Student: The target is an RsmD family RNA methyltransferase from Comamonadaceae.

Target sequence: SRVRETLFNWLGQDLTGLRCVDAFAGTGALGLEAASRGAVEVVLVEQDSALLANLSRTVTKLKATGVRVERGDGVAALRQRAGQGFDVVFLDPPFADAQNETLVLSALAAARQAIGVEGLVYLEAPRPWLDDELATLGLQLHRQGKAGAVAFHLLRPLPAQ

Starting binder: MSVDEELDEIASELGIRTYKMFKKVLARLNEEQKEEFLEEFKEVKGDDEEKEEFLEEYYERYQ

Folding the sequences together gives this model.
């Protein structure tokens, strides 16, 4: 899609050596794109059994070394990875869930703990998230854009004050 | 615009691999060195590969 195209133009063509988590994997579009660009580790987290089965088949068919499919809640999966220094965390929850701001706050907080000091968090949301509210989570805007009803963001760690 | 603000703006334009190296270089620099780095980095024309090569040389220059 146009949003995915813009995101990966921002991230660049070569993601060799990077470690990523796609916390709300769905079809795996974001995580699998990162893998195709060379990411060495990609975790695809999904709760829905049918989507999980499809993800597993796709990963097997593609012989996608370094890609793992994990059943579970995306926020919980990120919390389990606190301090592990991931390079990119993708937060693209279903649009209805993205309107649940408690969920988005929890996901952002967990993502902040999972990335390293040079890592980035990607967020798709039905409204733009701004530096004032992001700062409370230890994050700040790196890039942002809008496409129709979707606001999308790359976020970086806010330096310790 | 301050030196730090200019560096932040430049960082937001870089692909993630270049961005990571950019941050590693900055972590080694004092304030005077950041001013020199900013002026030199702005002179680097070309793609991310050329910028990464410059950053690798700069990274090794300082400890």
């Amino acid at each position: 899609s146009r949003v995915r195209e813009t995101l990966f133009n921002w991230l660049g063509q070569d993601l060799t050596g990077l470690r990523c988590v796609d916390a709300f994997a769905g079809t795996g579009a974001l995580g699998l794109e990162a893998a195709s660009r060379g990411a060495v580790e990609v975790v695809l987290v999904e709760q829905d059994s049918a989507l999980l089965a499809n993800l597993s088949r796709t990963v097997t068919k593609l012989k996608a070394t370094g890609v793992r499919v994990e059943r579970g809640d995306g926020v919980a999966a990120l919390r389990q990875r606190a301090g592990q220094g991931f390079d990119v965390v993708f937060l693209d929850p279903p649009f209805a869930d993205a309107q649940n701001e408690t969920l988005v706050l929890s996901a952002l907080a967990a993502a902040r703990q999972a990335i390293g000091v040079e890592g980035l968090v990607y967020l798709e949301a039905p409204r733009p998230w701004l530096d004032d509210e992001l700062a409370t989570l230890g994050l700040q805007l790196h890039r942002q854009g809008k496409a129709g009803a979707v606001a999308f963001h790359l976020l970086r760690p806010l330096p310790a004050q | 615009m301050s030196v730090d603000e200019e560096l932040d703006e430049i960082a937001s334009e870089l692909g993630i691999r270049t961005y990571k190296m950019f941050k590693k270089v900055l972590a080694r620099l004092n304030e005077e060195q950041k001013e020199e780095f900013l002026e030199e980095f702005k002179e680097v024309k070309g793609d991310d590969e050329e910028k990464e090569e410059f950053l690798e040389e700069y990274y090794e220059r300082y400890q």

Tutor: Every structure and binding effect here is a prediction, and none of these binders has been made or tested.

Student: What happens with E to A at position 13 and Y to A at position 19?

Tutor: Predicted binding is much weaker, with no reliable pose. The binder's E13 only grazes target R143, but its Y19 rests against target E118, L120 and H142. Alanine cannot fill that space, which may be the greater loss. The starting design remains the incumbent.

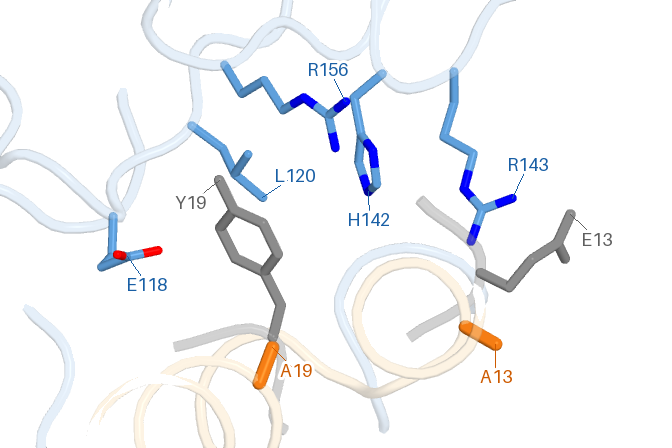
Y to A at position 19 and E to A at position 13, with old side chains gray, new ones orange, and target residues including E118, L120 and R143 blue. These views use one predicted model apiece and draw its polar contacts as dashes; some don't hold up in repeat predictions, and the text doesn't count them.

Student: How about A to V at position 11 with K to L at position 20?

Tutor: The predicted effect is strongly negative, and the variant finds no dependable placement. Binder A11 just brushes target H142, while binder K20 lies against target L18 and E118 and forms a salt bridge with D87. Leucine has no charge to sustain that bridge, a plausible cost.

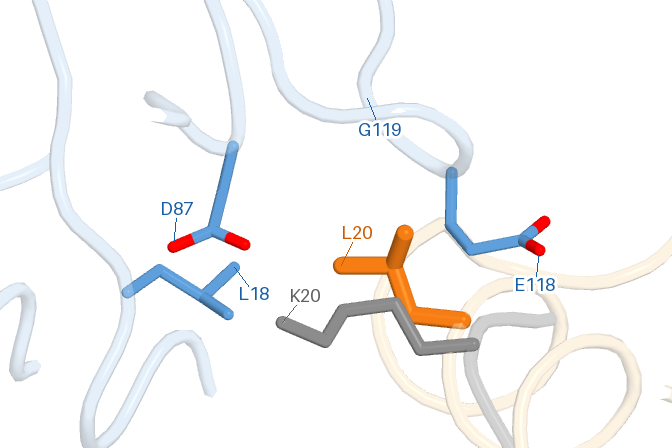
K to L at position 20, beside target L18, D87 and E118.

Student: And L to A at position 14 with K to R at position 20?

Tutor: This is expected to be a far weaker binder, and its pose is uncertain. Arginine keeps the charge that pairs with target D87, and binder L14 hardly meets target W10, so the contacts offer no clear explanation.

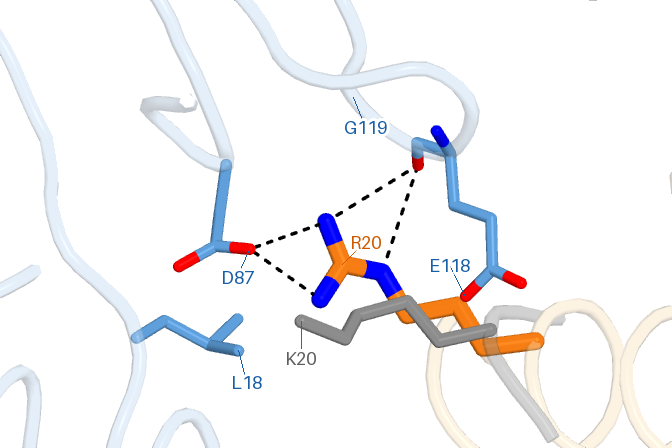
K to R at position 20, near target L18, D87 and E118.

Student: What about I to F at position 16 and R to Q at position 17?

Tutor: Predicted binding is far weaker, with no settled pose. In the incumbent, I16 makes a backbone-to-backbone hydrogen bond with target L11 and nestles against L11, L18 and L120. Phenylalanine may be too bulky there. Glutamine also gives up the charge behind binder R17's salt bridge to target D14.

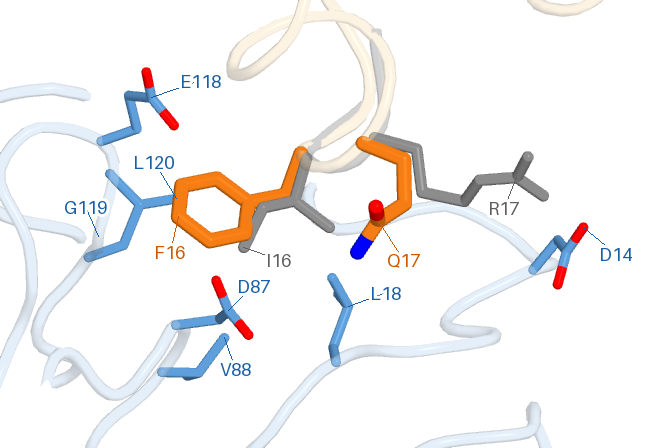
I to F at position 16 and R to Q at position 17, overlaid on the earlier pose near target D14, L18 and L120.

Student: Suppose we take E to D at position 13 and L to Y at position 14.

Tutor: The predicted effect is sharply negative, leaving no credible pose. The original side chains only skim target R143 and W10, respectively, and such light contacts do not explain the drop.

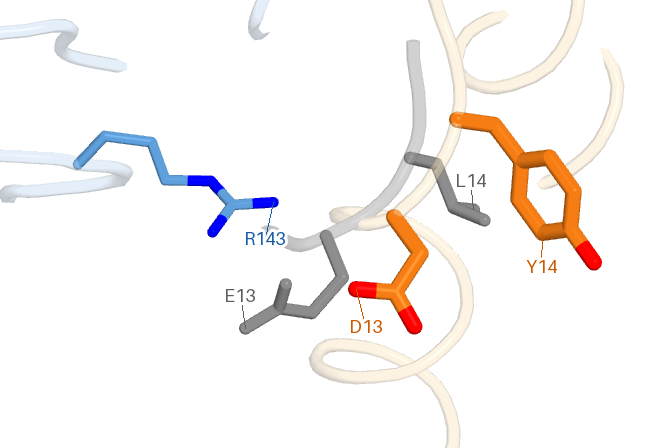
E to D at position 13 and L to Y at position 14, with target R143.

Student: What of D to L at position 8, I to V at position 16, Y to K at position 19 and K to Y at position 24?

Tutor: That variant is expected to bind much more weakly, and cannot be placed reliably. Valine may underfill the target's leucine patch around binder position 16. The other mutations disturb a faint contact with target R156, the tyrosine's packing, and binder K24's contact with target E118, so the cause cannot be singled out.

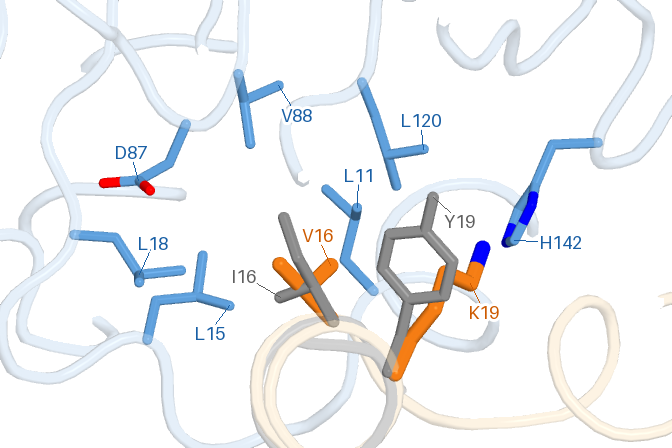
I to V at position 16 and Y to K at position 19, overlaid on the earlier pose by target L11, L18, L120 and H142.

Student: How does a variant fare with S to D at position 12, E to N at position 13, L to Y at position 14 and R to D at position 17?

Tutor: Predicted binding is much weaker, without a trustworthy pose. Binder S12 sits against target H142 and makes a backbone hydrogen bond to R143, while positions 13 and 14 contribute little contact. One suspect is position 17, where an acid replaces the partner of target D14 and could repel it.

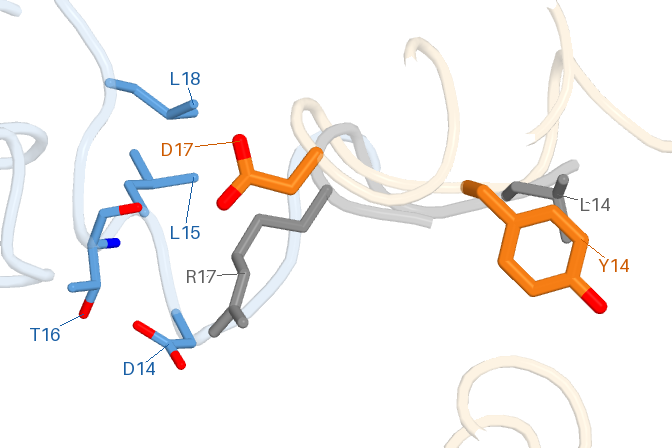
R to D at position 17 and L to Y at position 14, overlaid on the earlier pose near target D14 and T16.

Student: Consider L to Y at position 14, G to V at position 15, R to K at position 17 and Y to A at position 19.

Tutor: The predicted effect is negative, and the pose is again unresolved. Lysine preserves the charge facing target D14, but alanine removes the tyrosine's packing. Valine may also strain the binder's loop, where G15 passes lightly over target W10 and L11. The starting design is still the incumbent.

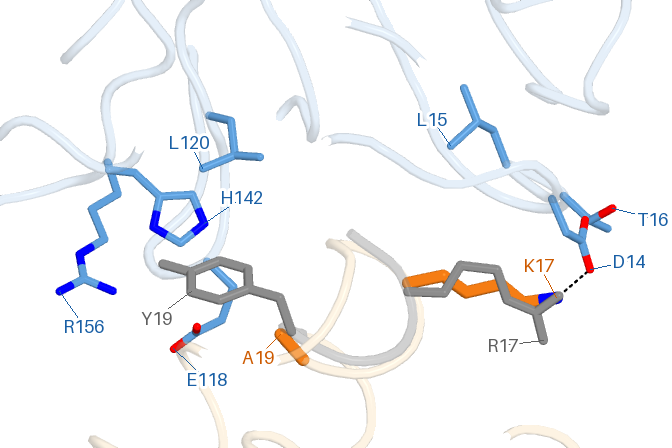
R to K at position 17 and Y to A at position 19, with target D14, E118, L120 and H142.

Student: What about S to T at position 2, D to E at position 8, E to K at position 13 and Y to R at position 19?

Tutor: Predicted binding is stronger, and this becomes the incumbent. Binder R19 trades the tyrosine's packing for a salt bridge with target E118 and a hydrogen bond to its backbone. The longer E8 now pairs with target R156. Position 2 stays clear of the target, and position 13 still only grazes R143.

Elsewhere, binder I16 gains contact with target D87, R17 bonds to the backbone of target T16, and K23 bridges to target E118, while S12, K20 and K24 each lose a packing contact. Better charge pairing probably helps, though no single mutation can take the credit.

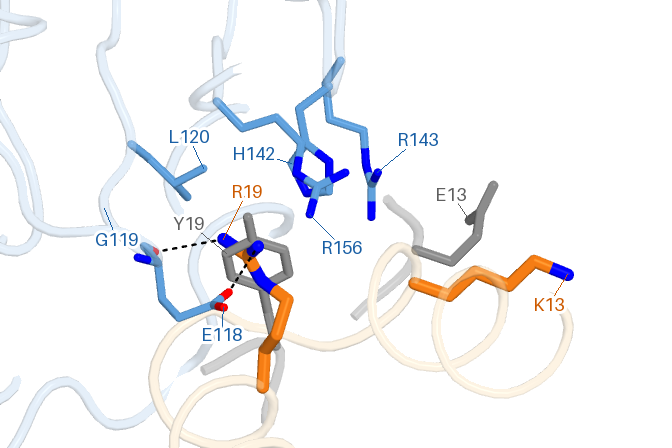
Y to R at position 19 and E to K at position 13, beside target E118, H142 and R143.

Student: From there, what do S to D at position 12 and K to R at position 13 do?

Tutor: The variant is expected to be a stronger binder, and both mutations carry forward. Binder D12 keeps the backbone hydrogen bond to target R143, adds a hydrogen bond to H142, and forms salt bridges with R143 and R156. Binder E8 loses its bridge to R156, and position 13 remains marginal. An acid seems well suited to this basic patch, although the same aspartate appeared in a weaker variant with different companions.

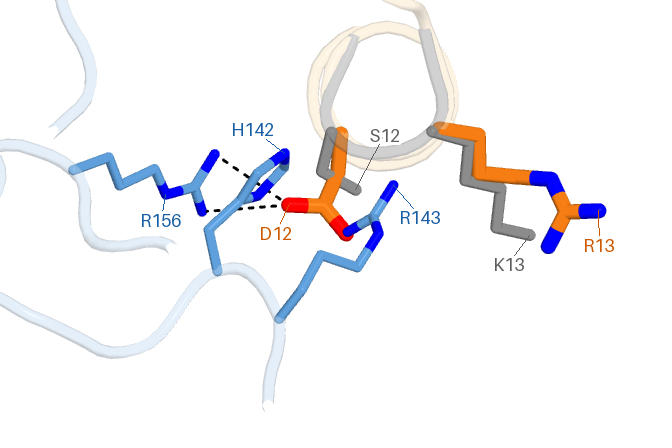
S to D at position 12 and K to R at position 13, facing target H142, R143 and R156.

Student: And D to T at position 12, R to D at position 13, I to F at position 16 and K to H at position 20?

Tutor: The predicted effect is heavily negative, with no convincing pose. Threonine and the mostly neutral histidine would forfeit salt bridges to target R143, R156 and D87. Phenylalanine may again crowd the leucine patch, while position 13 has little contact to lose.

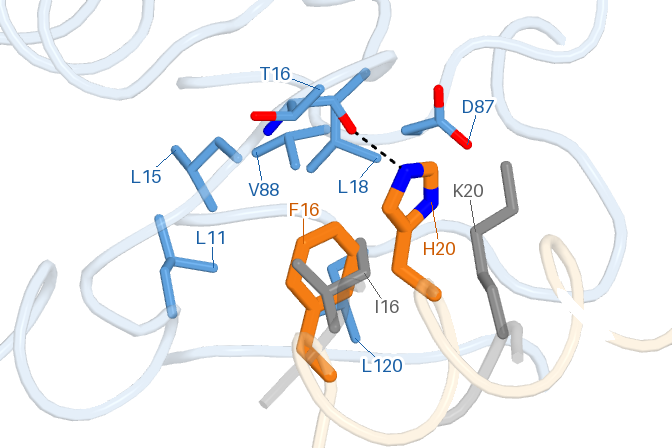
I to F at position 16 and K to H at position 20, among target L11, L18, D87 and L120.

Student: How about G to L at position 15, R to A at position 19, E to Q at position 31 and V to F at position 44?

Tutor: Predicted binding is far weaker, and no stable placement emerges. Alanine removes binder R19's like-charge encounter with target R156, but also its bridge to E118. Leucine may fit poorly in the loop beside target W10 and L11. Positions 31 and 44 make no lasting target contact in the incumbent.

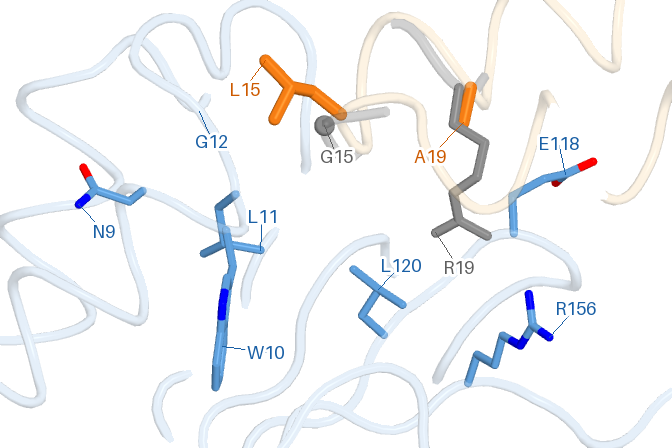
G to L at position 15 and R to A at position 19, near target W10, L11 and E118.

Student: What comes of G to P at position 15 with E to Y at position 52?

Tutor: The predicted effect is positive, giving a new incumbent. Where glycine only brushed target W10 and L11, binder P15 rests on target G12, and its ring may steady the loop leading into I16. Binder Y52 makes no lasting target contact, but replaces an acid that sat close to the target's acidic D14. Either mutation could account for the gain.

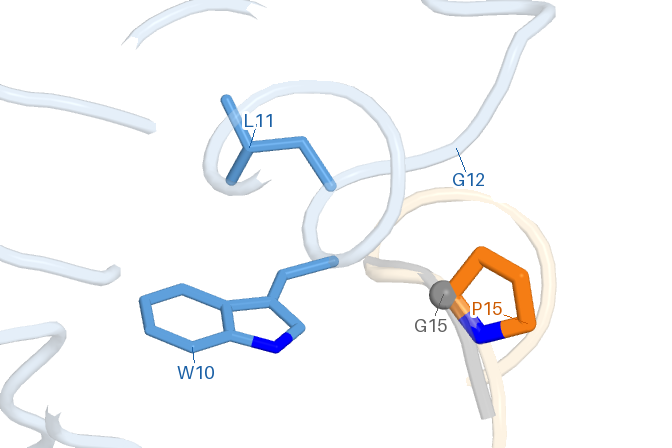
G to P at position 15, beside target W10, L11 and G12.

Student: And D to S at position 12 with R to P at position 19?

Tutor: This is expected to be a much weaker binder, lacking a reliable pose. Neither replacement can form a salt bridge, so the pairings with target R143, R156 and E118 cannot persist. Proline at position 19 also falls within the binder's second helix, which it may distort.

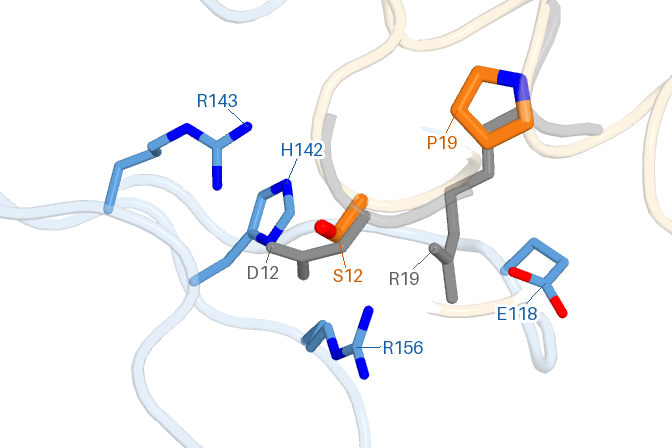
D to S at position 12 and R to P at position 19, overlaid on the earlier pose by target E118, R143 and R156.

Student: What about P to L at position 15 and R to A at position 17?

Tutor: Predicted binding is much weaker, and the pose is undetermined. The incumbent's R17 lies along target D14, L15 and T16, pairing with D14 and bonding to T16's backbone. Alanine has neither the reach nor the charge for that, and leucine gives up proline's rigidity beside target G12.

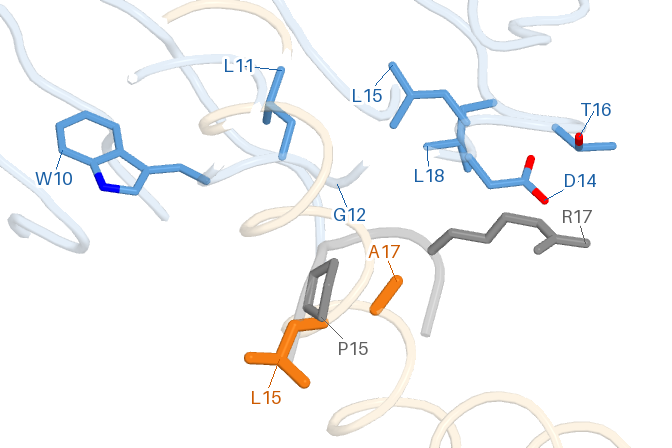
R to A at position 17 and P to L at position 15, overlaid on the earlier pose near target G12, D14 and T16.

Student: Suppose it is P to G at position 15 and R to F at position 17.

Tutor: The predicted effect is strongly negative, again without a dependable pose. Glycine served in earlier incumbents, so suspicion leans toward phenylalanine, which offers bulk but no polar group for target D14 or T16.

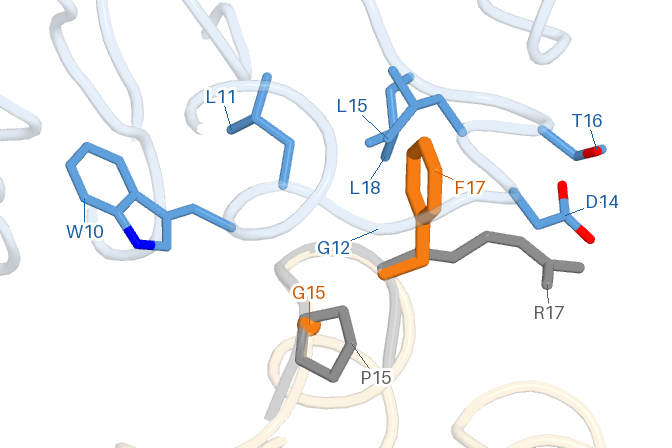
R to F at position 17 and P to G at position 15, overlaid on the earlier pose with target G12, D14 and T16.

Student: How do P to Q at position 15 and R to K at position 19 fare?

Tutor: The variant is expected to be a far weaker binder. Binder K19 keeps the bridge to target E118. Binder Q15 touches target L11 and G12 and bonds to N9's backbone, and binder R17 gains a bond to the backbone of target D14. But binder I16 loses its backbone bond to target L11, and D12 loses both its backbone bond and its salt bridge to target R143. Those anchors seem to matter more than the new contacts.

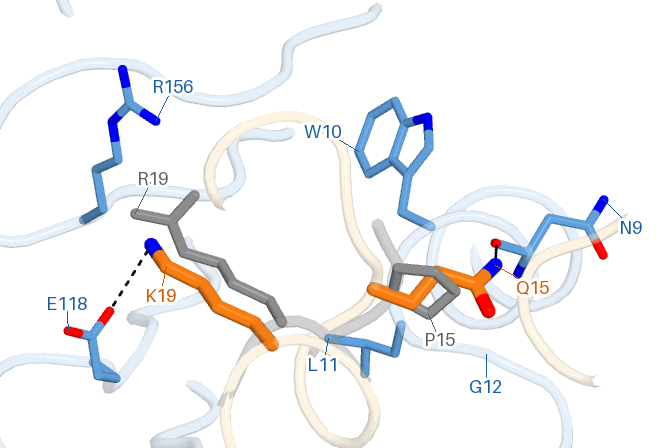
P to Q at position 15 and R to K at position 19, with target N9, L11, G12 and E118.

Student: And D to T at position 12 with P to I at position 15?

Tutor: Predicted binding is far weaker, with no credible placement. Threonine lacks the charge to pair with target R143 and R156, and branched isoleucine may not suit the loop shape that sets proline against target G12.

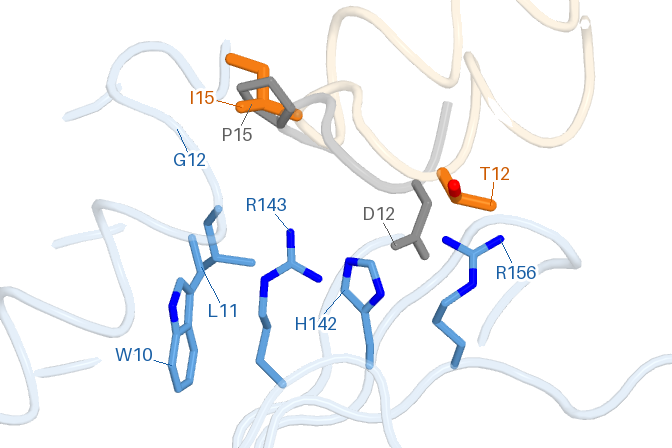
D to T at position 12 and P to I at position 15, near target G12, R143 and R156.

Student: Which design comes out best overall?

Tutor: The incumbent that introduced P15 and Y52, which also carries T2, E8, D12, R13 and R19. Its predicted binding is much stronger than the starting design's, and its interface is modelled with confidence.

Final binder: MTVDEELEEIADRLPIRTRKMFKKVLARLNEEQKEEFLEEFKEVKGDDEEKYEFLEEYYERYQ

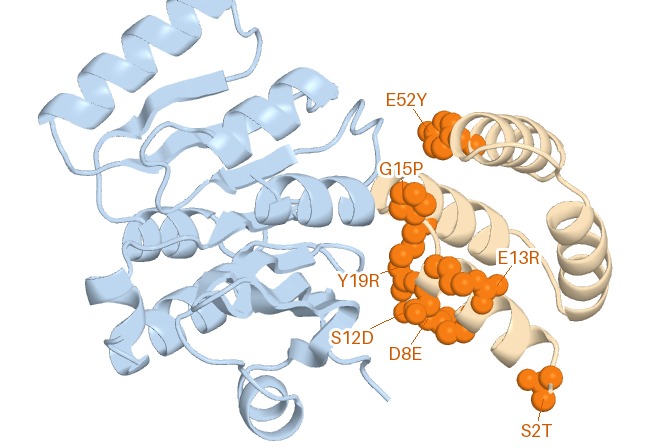
The whole final complex, with the target pale blue, the binder pale orange, and side chains that differ from the start as orange spheres.

Student: So what does this target want from a binder?

Tutor: The predictions favor a small hydrophobic anchor surrounded by matched charges. Isoleucine at binder position 16 fits against target L11, L18 and L120, with its backbone bonded to L11. Just before it, proline at position 15 rests on target G12.

On one side, they favor acids: aspartate at binder position 12 for target H142, R143 and R156, and glutamate at position 8, which pairs with R156 again in the final design. Along the second helix, they favor bases: arginine at 17 for target D14 and T16, arginine at 19 and lysine at 23 for E118, and lysine at 20 for D87.

Mutations always came in groups, so individual preferences are inferences. Still, the predictions argue against removing those charges, resizing I16, putting larger side chains at position 15, or gaining contacts at the expense of the backbone bonds to target L11 and R143.